Nanobody variants against thiamine diphosphokinase

Target, thiamine diphosphokinase from Actinomycetota (possibly one domain of it): MRPDCRVLIVASASPEQLIGIETRPDVVIAADSGLHALLAAGWIPDRLIGDLDSADPSAVQIAAEGGAVVDRYPVGKNETDLELALAAAVDAGATEIRVVVRSDGRLDHQLANLFALAKPDWSTAEVRANVGDHVVWVVRGERRLEVEIGQHLALLPIGGPARLTTCGVAFPLANEVLSAFDGRGIANEATESVVSLGVSDGVVLVVSSPAQADDPNDTTDSVASAAQPGS

Starting nanobody (VHH): DVQLVESGGGLVQPGGSLRLSCAASGFTVSSYSMGWFRQAPGKEREFIGTIFSNPDLTWYAVSEKGRFTISRDNSKNTLYLQMNSLRPEDTAVYYCARQKDPYPPGGSAYWGQGTLVTVSS

The predicted pose of the binder on its target:
């Protein structure tokens, strides 16, 4: 048993979403068309999983020649490619799973992805996802979240009510129950750079969005000291 | 430190050819996967293709369909983009890019300053 195994899963994503990953995980898994973003960013995954009906055949060939294990599944399978990738991460002994996926597309797919992240099947790992420019953490026990002060946070019980304590937010909870049907956890805000959660019962999705200080009315381009940075 | 300097842009007639260069310093081009991108005025940056360090393969955006070829010359530490059968739609600033670390841990790419290609009669 490995004490640490960090897995990155890339699903339908853009290369720009990979920019924030500073440290190579132990395993990189491409879920179907997530392969394209990885290849465009210059990455070869360790595994490629899915029915691969939306994957460019030349991309699949490059992944295979680069050493990826290709796990092709039948079209019309019950599981989503993300669920298959999450299961593969757990089978590989993941202690930490990060998912990268875009936020656009169909609402039903986005909801299904969020529910998939919270399945008890991967409760042995700390799961989080970058969904577009938002971060979703799956919290089942004690967790410390590194955030930006002013960052908007929503606390969403999933699968049932949750009992939790929070610190470092504008509207803290002290061993309180949040109902899955209650909007009480929405519209919170980080007041510290580290937010602490203790979930004593249940599962909570913590969904974040950019801080108000990143508001476009800050006119950052007009105060930038140089020409276009990085390009 | 790491620098990427594109050159070889200019004005070319439709149907013409042009070879862009990306001179690298601060690292060895053969040790990293590298790519070419372009940005037309008022549009998002568009992926063109990637040359991988391991395996030594190339992959191209479908829209380029055999018109463009990526190569590198390790003795000159330089990445190339050969563009053939140019169209007015290829008018853009062309950028080369490198992954931040050899054989990831990934992160932000390093970008050059770009070189302008104008395709018009």
């Amino acid at each position: 048993m490995r004490p640490d195994c960090r897995v990155l899963i890339v699903a339908s994503a853009s290369p720009e979403q990979l920019i924030g990953i500073e440290t190579r995980p132990d395993v990189v898994i491409a879920a179907d068309s997530g392969l394209h973003a990885l290849l465009a960013a210059g990455w070869i995954p360790d595994r490629l999983i899915g029915d691969l009906d939306s994957a460019d055949p030349s991309a699949v060939q490059i992944a295979a020649e680069g050493g990826a294990v290709v796990d092709r599944y039948p079209v019309g399978k019950n599981e989503t490619d993300l669920e298959l990738a999450l299961a593969a991460a757990v089978d590989a002994g993941a202690t930490e799973i990060r998912v990268v996926v875009r936020s656009d597309g169909r609402l039903d797919h986005q909801l299904a992805n969020l529910f998939a992240l919270a399945k008890p099947d991967w409760s042995t790992a700390e799961v989080r996802a970058n969904v577009g420019d938002h971060v979703v953490w799956v919290v089942r026990g004690e967790r410390r979240l590194e955030v930006e002060i002013g960052q908007h946070l929503a606390l969403l019980p999933i699968g049932g009510p949750a009992r939790l304590t929070t610190c470092g937010v504008a509207f803290p909870l002290a061993n309180e129950v949040l109902s899955a049907f209650d909007g009480r956890g929405i519209a919170n805000e980080a007041t510290e750079s580290v937010v602490s959660l203790g979930v004593s019962d249940g599962v909570v999705l913590v969904v974040s969005s950019p801080a108000q200080a990143d508001d476009p009315n800050d006119t950052t381009d007009s105060v930038a000291s140089a020409a276009q940075p990085g390009s | 430190d790491v620098q990427l300097v594109e050159s070889g842009g200019g004005l070319v007639q439709p149907g013409g050819s042009l070879r862009l260069s990306c001179a690298a310093s601060g690292f060895t081009v053969s040790s990293y996967s590298m790519g070419w991108f372009r940005q037309a005025p008022g549009k998002e940056r568009e992926f063109i293709g990637t040359i991988f360090s391991n395996p030594d393969l190339t992959w191209y955006a479908v829209s380029e369909k055999g018109r463009f070829t990526i190569s590198r010359d390790n003795s000159k530490n330089t990445l190339y983009l050969q563009m053939n059968s140019l169209r007015p739609e290829d008018t853009a600033v062309y950028y080369c890019a490198r992954q931040k670390d050899p054989y990831p841990p990934g992160g932000s790419a390093y970008w050059g300053q770009g070189t302008l290609v104008t395709v018009s009669s």

The site centres on two target helices, one carrying H36, L39, A40 and A41 and the other S58, A59, I62, E65 and G66, together with the loop from G42 to I44. The nanobody's CDR2 covers this largely hydrophobic surface with F52, P55, L57 and W59, while its S33, T50 and Q99 form hydrogen bonds to the target backbone. Numbering is sequential along each chain and follows no antibody scheme. All structures and effects on binding here come from computation, not experiment. Each variant is built on, and compared with, the best design so far, called the incumbent.

The S108Y variant's predicted affinity is far higher than that of the starting design. In CDR3, S108 only grazes target I19, whereas Y108 lies against target A41 and hydrogen-bonds to the backbone of A40. The longer aromatic side chain probably bridges a gap that serine cannot, outweighing the contacts that binder Q99 loses with A41. This variant becomes the incumbent.

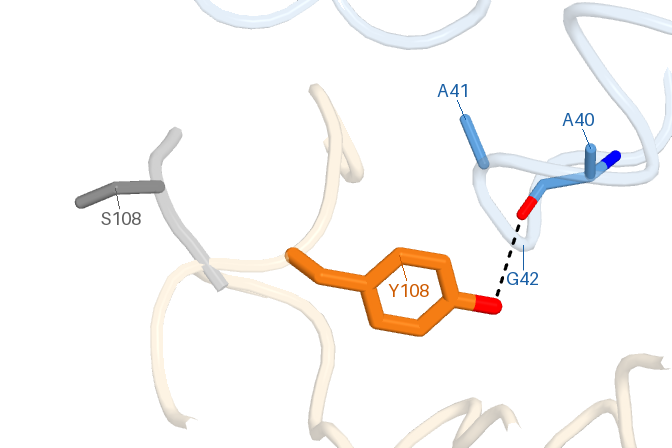
S108Y is shown with target A40, A41 and G42, the old side chain in gray, the new one in orange and target residues in blue. The close-ups each come from a single predicted structure, whose polar contacts are dashed; the text follows the consensus of the predictions, so the two can differ.

With S33Y in CDR1 and F52Y in CDR2, the modelled affinity falls sharply. Y33 hydrogen-bonds to the backbone of target L39 instead of G42, and Y52 leaves target L39, G42 and W43 for E65 and G66. The binder shifts, losing hydrogen bonds from its T50, W59 and Y108. Added bulk may disturb a close fit, although the two mutations cannot be judged separately.

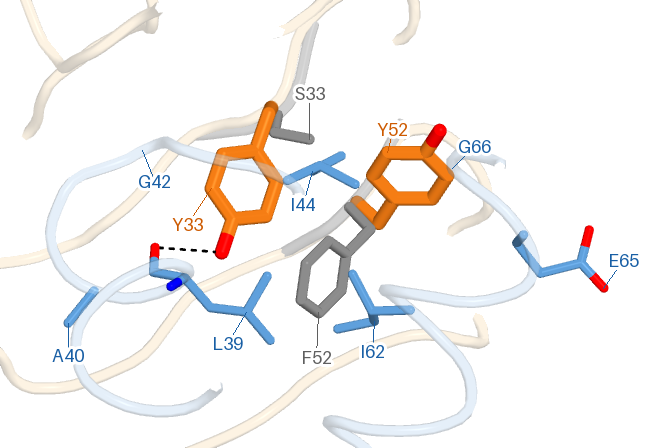
S33Y and F52Y are shown with target L39, G42, I44, I62, E65 and G66.

W59V is predicted to impair binding severely. The incumbent's W59 spans both target helices, touching H36, L39, A40, S58, A59 and I62 and hydrogen-bonding to S58. The valine variant cannot be placed reliably on the target, which suggests that a small hydrophobic side chain is no substitute for the broad indole ring.

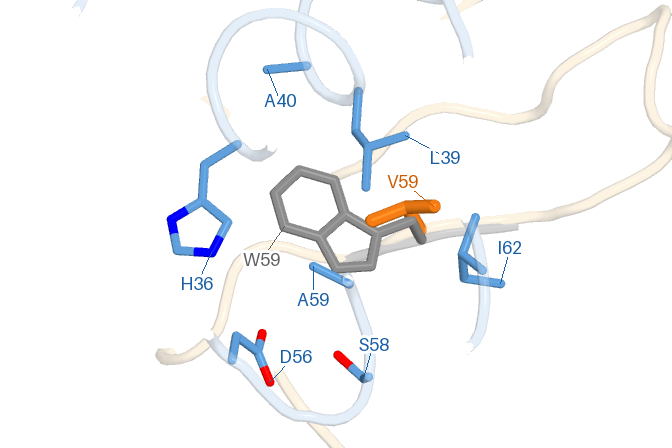
W59V is overlaid on the incumbent's pose, among target H36, L39, A40, S58, A59 and I62.

For W59M, the predicted outcome is a loss of affinity. Methionine still reaches target L39, A40 and I62, but not H36, S58 or A59. The pose changes, and binder S33 and T50 lose their hydrogen bonds. A flexible hydrophobic chain seems to fill only part of tryptophan's role.

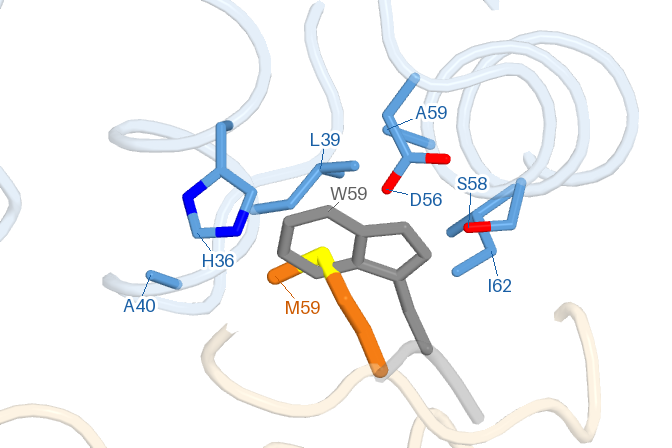
W59M is shown among target H36, L39, A40, S58, A59 and I62.

The variant combining P105G and Y108S in CDR3 shows poorer computed binding. In an altered pose, the contact of P105 with target W43 gives way to a backbone hydrogen bond between G105 and target L18, while S108 has no stable partner. Undoing the favorable S108Y probably accounts for the decline, leaving the glycine's own effect uncertain.

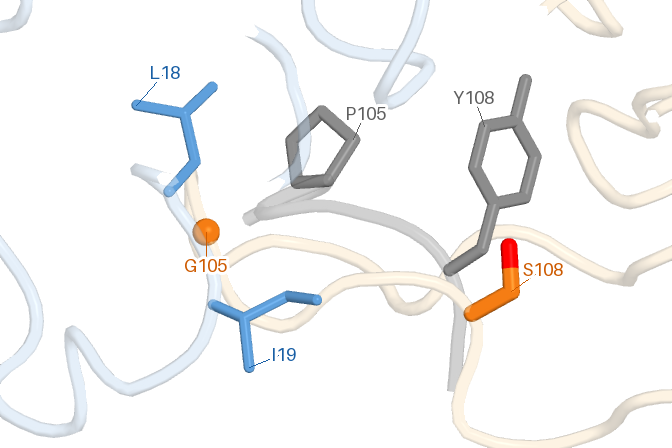
P105G and Y108S are shown with target L18 and I19.

The affinity of the P102E and Y108K variant is predicted to be far below the incumbent's. P102, also in CDR3, only brushes target W43, while Y108 engages target A40 and A41. Neither charged replacement holds a lasting contact. This fits a need for tyrosine at 108, though the glutamate may add a cost of its own.

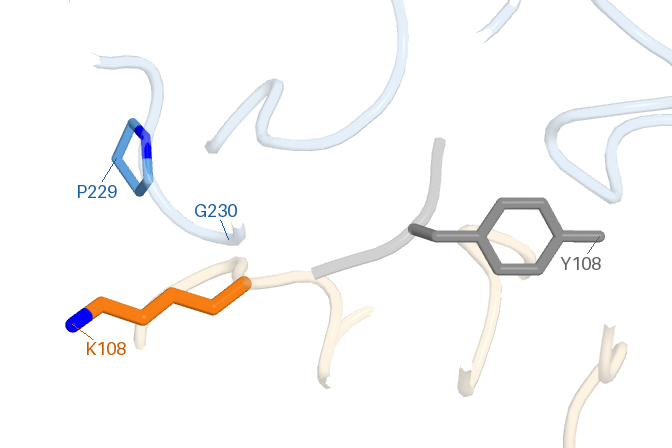
Y108K is shown with target P229 and G230.

With P55W, the expected affinity falls. In CDR2, P55 rests against target I44 and G66, whereas tryptophan settles against nothing. The large ring apparently adds bulk without adding useful interface.

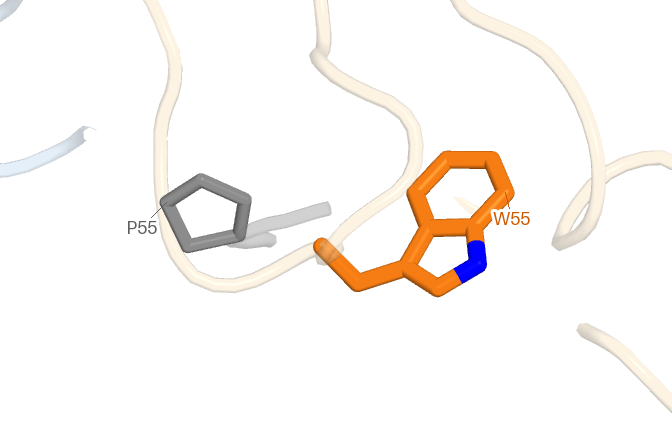
P55W is shown with no target residue near enough to be drawn.

P55L appears to leave predicted binding about the same, so the incumbent stays. Leucine also gives up target I44 and G66, so losing those contacts cannot alone explain the tryptophan result. Changes elsewhere may compensate: although binder W59 no longer rests on target S58, binder K65 hydrogen-bonds to that serine, and binder P104 meets target I21 and T23.

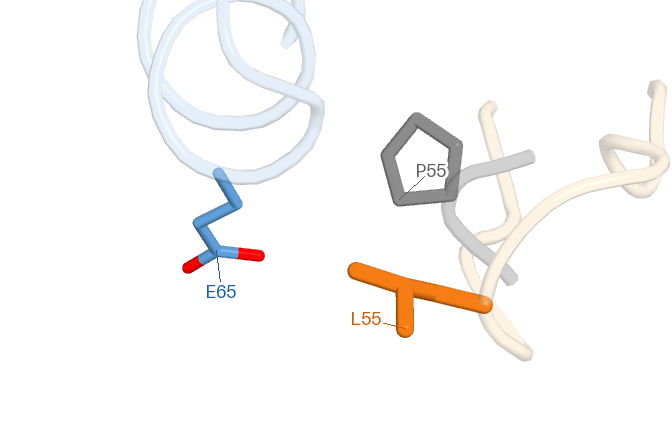
P55L is shown with target E65.

For G106W, the prediction is a gain of affinity. G106 in CDR3 only skims target L18, I19 and I21, while W106 lies against target loop residues E22, T23, R24 and W43, plausibly burying more surface. The binder repositions, so that its framework R45 forms a salt bridge with target E16 and its S33 and T50 lose their hydrogen bonds. The incumbent now carries S108Y and G106W.

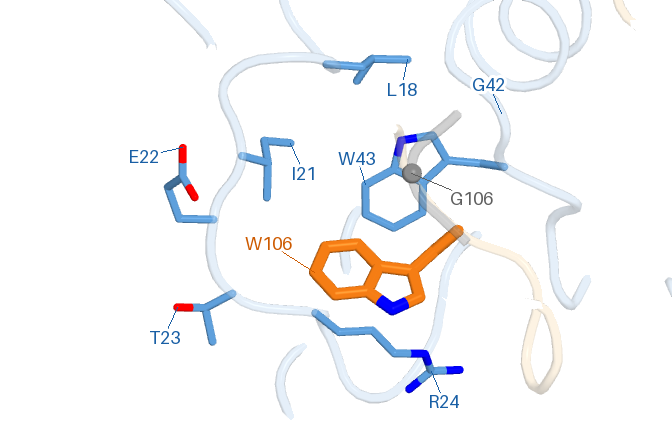
G106W is shown with target E22, T23, R24 and W43.

The F52V and P55L variant shows much poorer modelled binding. F52 touches target L39, I44 and I62, of which valine keeps only I62, while position 55 keeps target E65 but loses I62. A salt bridge between binder K65 and target D56 appears as the one from binder R45 disappears. Since P55L was about neutral earlier, the missing aromatic ring is the likelier cause, but F52V is not tested alone.

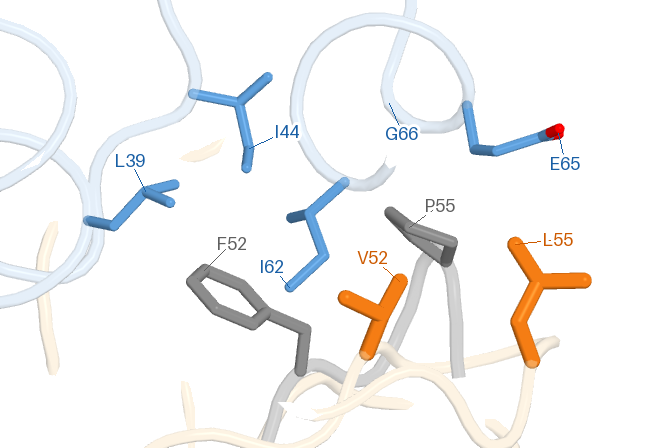
F52V and P55L are shown with target L39, I44, I62, E65 and G66.

The P104I variant's computed affinity is about the same as the incumbent's. Proline at this CDR3 position touches only target R24, whereas isoleucine runs along I21, E22, T23 and R24. The binder moves, regaining the S33 and T50 hydrogen bonds but losing packing at its R45 and P55. These changes may cancel out, and the incumbent is retained.

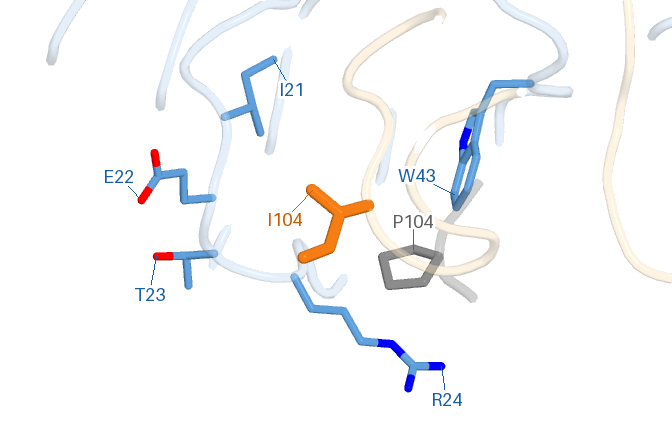
P104I is shown with target I21, E22, T23, R24 and W43.

With P104I and W106G together, the predicted affinity rises. I104 again covers target I21 to R24, and the restored glycine barely reaches the target. Binder S33 and T50 recover their hydrogen bonds as the R45 salt bridge breaks. Only position 106 distinguishes this from the previous variant, which suggests that I104 and W106 compete for the same target loop and that isoleucine serves better with a small neighbor. The new incumbent carries S108Y and P104I.

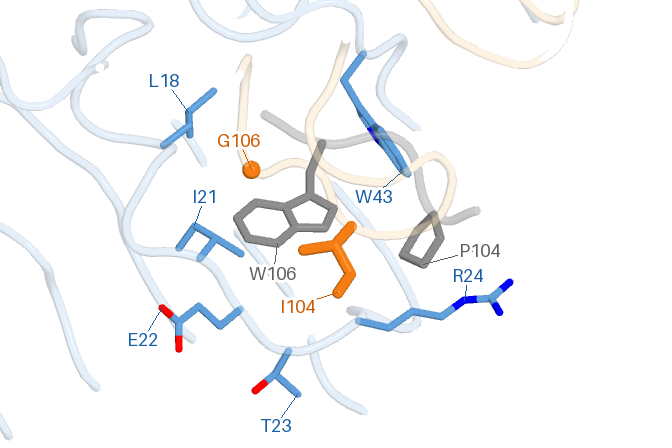
P104I and W106G are shown with target L18, I21, E22, T23, R24 and W43.

P55R appears to have little effect on computed binding and is not kept. Arginine exchanges proline's packing against target I44 and G66 for a hydrogen bond to the G66 backbone, seemingly an even trade.

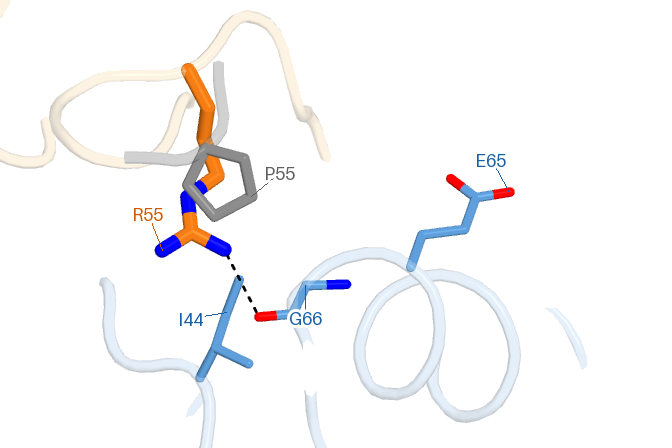
P55R is shown with target I44, E65 and G66.

For I104Q with G106W, the predicted outcome is a large loss of affinity. Glutamine retains only target R24 from isoleucine's contacts, and W106 now touches target I21 and hydrogen-bonds to its backbone. Neither covers target E22 or T23. A polar residue at 104 and crowding from 106 may both contribute.

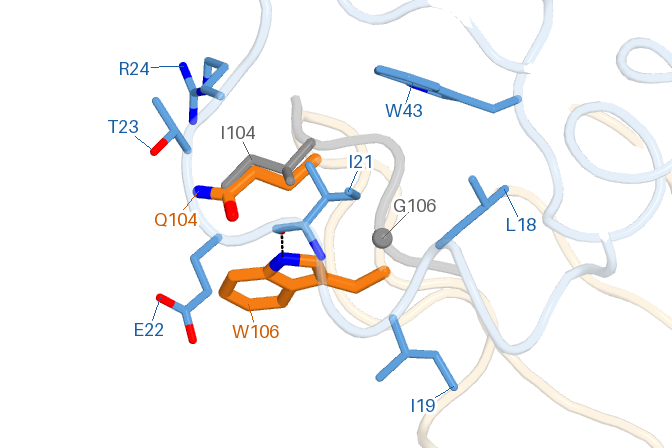
I104Q and G106W are shown with target I21, E22, T23, R24 and W43.

The W59E variant shows far poorer predicted binding. As with valine, no dependable pose emerges. Glutamate removes the ring that spans both helices, and its charge is probably ill suited to the nonpolar surface of target L39, A40, A59 and I62.

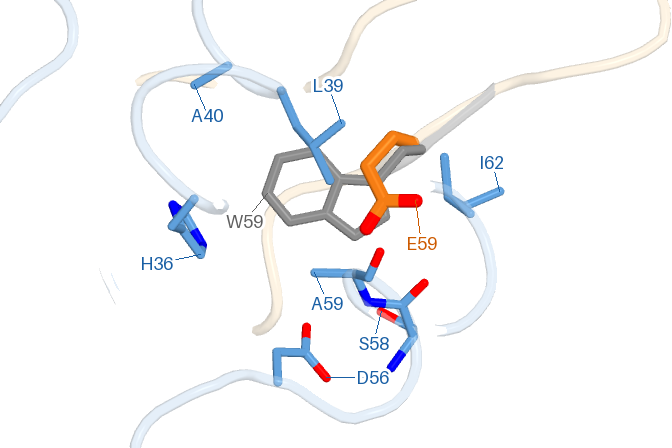
W59E is overlaid on the incumbent's pose, among target H36, L39, A40, S58, A59 and I62.

The best design overall carries P104I and S108Y, has a confidently modelled interface, and is predicted to bind far better than the start: DVQLVESGGGLVQPGGSLRLSCAASGFTVSSYSMGWFRQAPGKEREFIGTIFSNPDLTWYAVSEKGRFTISRDNSKNTLYLQMNSLRPEDTAVYYCARQKDPYIPGGYAYWGQGTLVTVSS

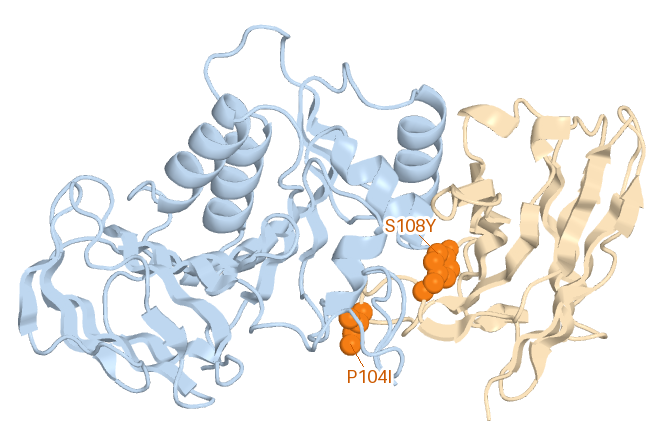
The final complex is shown with the target in pale blue, the binder in pale orange and the side chains that differ from the start as orange spheres.

The predictions favor a binder that covers the target's hydrophobic helical surface with aromatic side chains and hydrogen-bonds to its exposed backbone. Binder W59 spans the two helices, F52 sits over target L39, I44 and I62, and Y108 reaches target A41, with the small polar S33 and T50 bonding to the backbone nearby. The target loop from I21 to R24 is best served by a hydrophobic isoleucine at binder position 104 with glycine at 106, while P105 between them rests on target L8, I21, P25 and W43. Binder position 55 is more permissive, accepting proline, leucine or arginine.

The predictions disfavor smaller or charged residues at 59, serine at 108, tryptophan at 55, and tryptophan at 106 once I104 is present. Tyrosine at 33, tyrosine or valine at 52, glutamine at 104 and lysine at 108 also look unfavorable, although each appears only alongside a second mutation.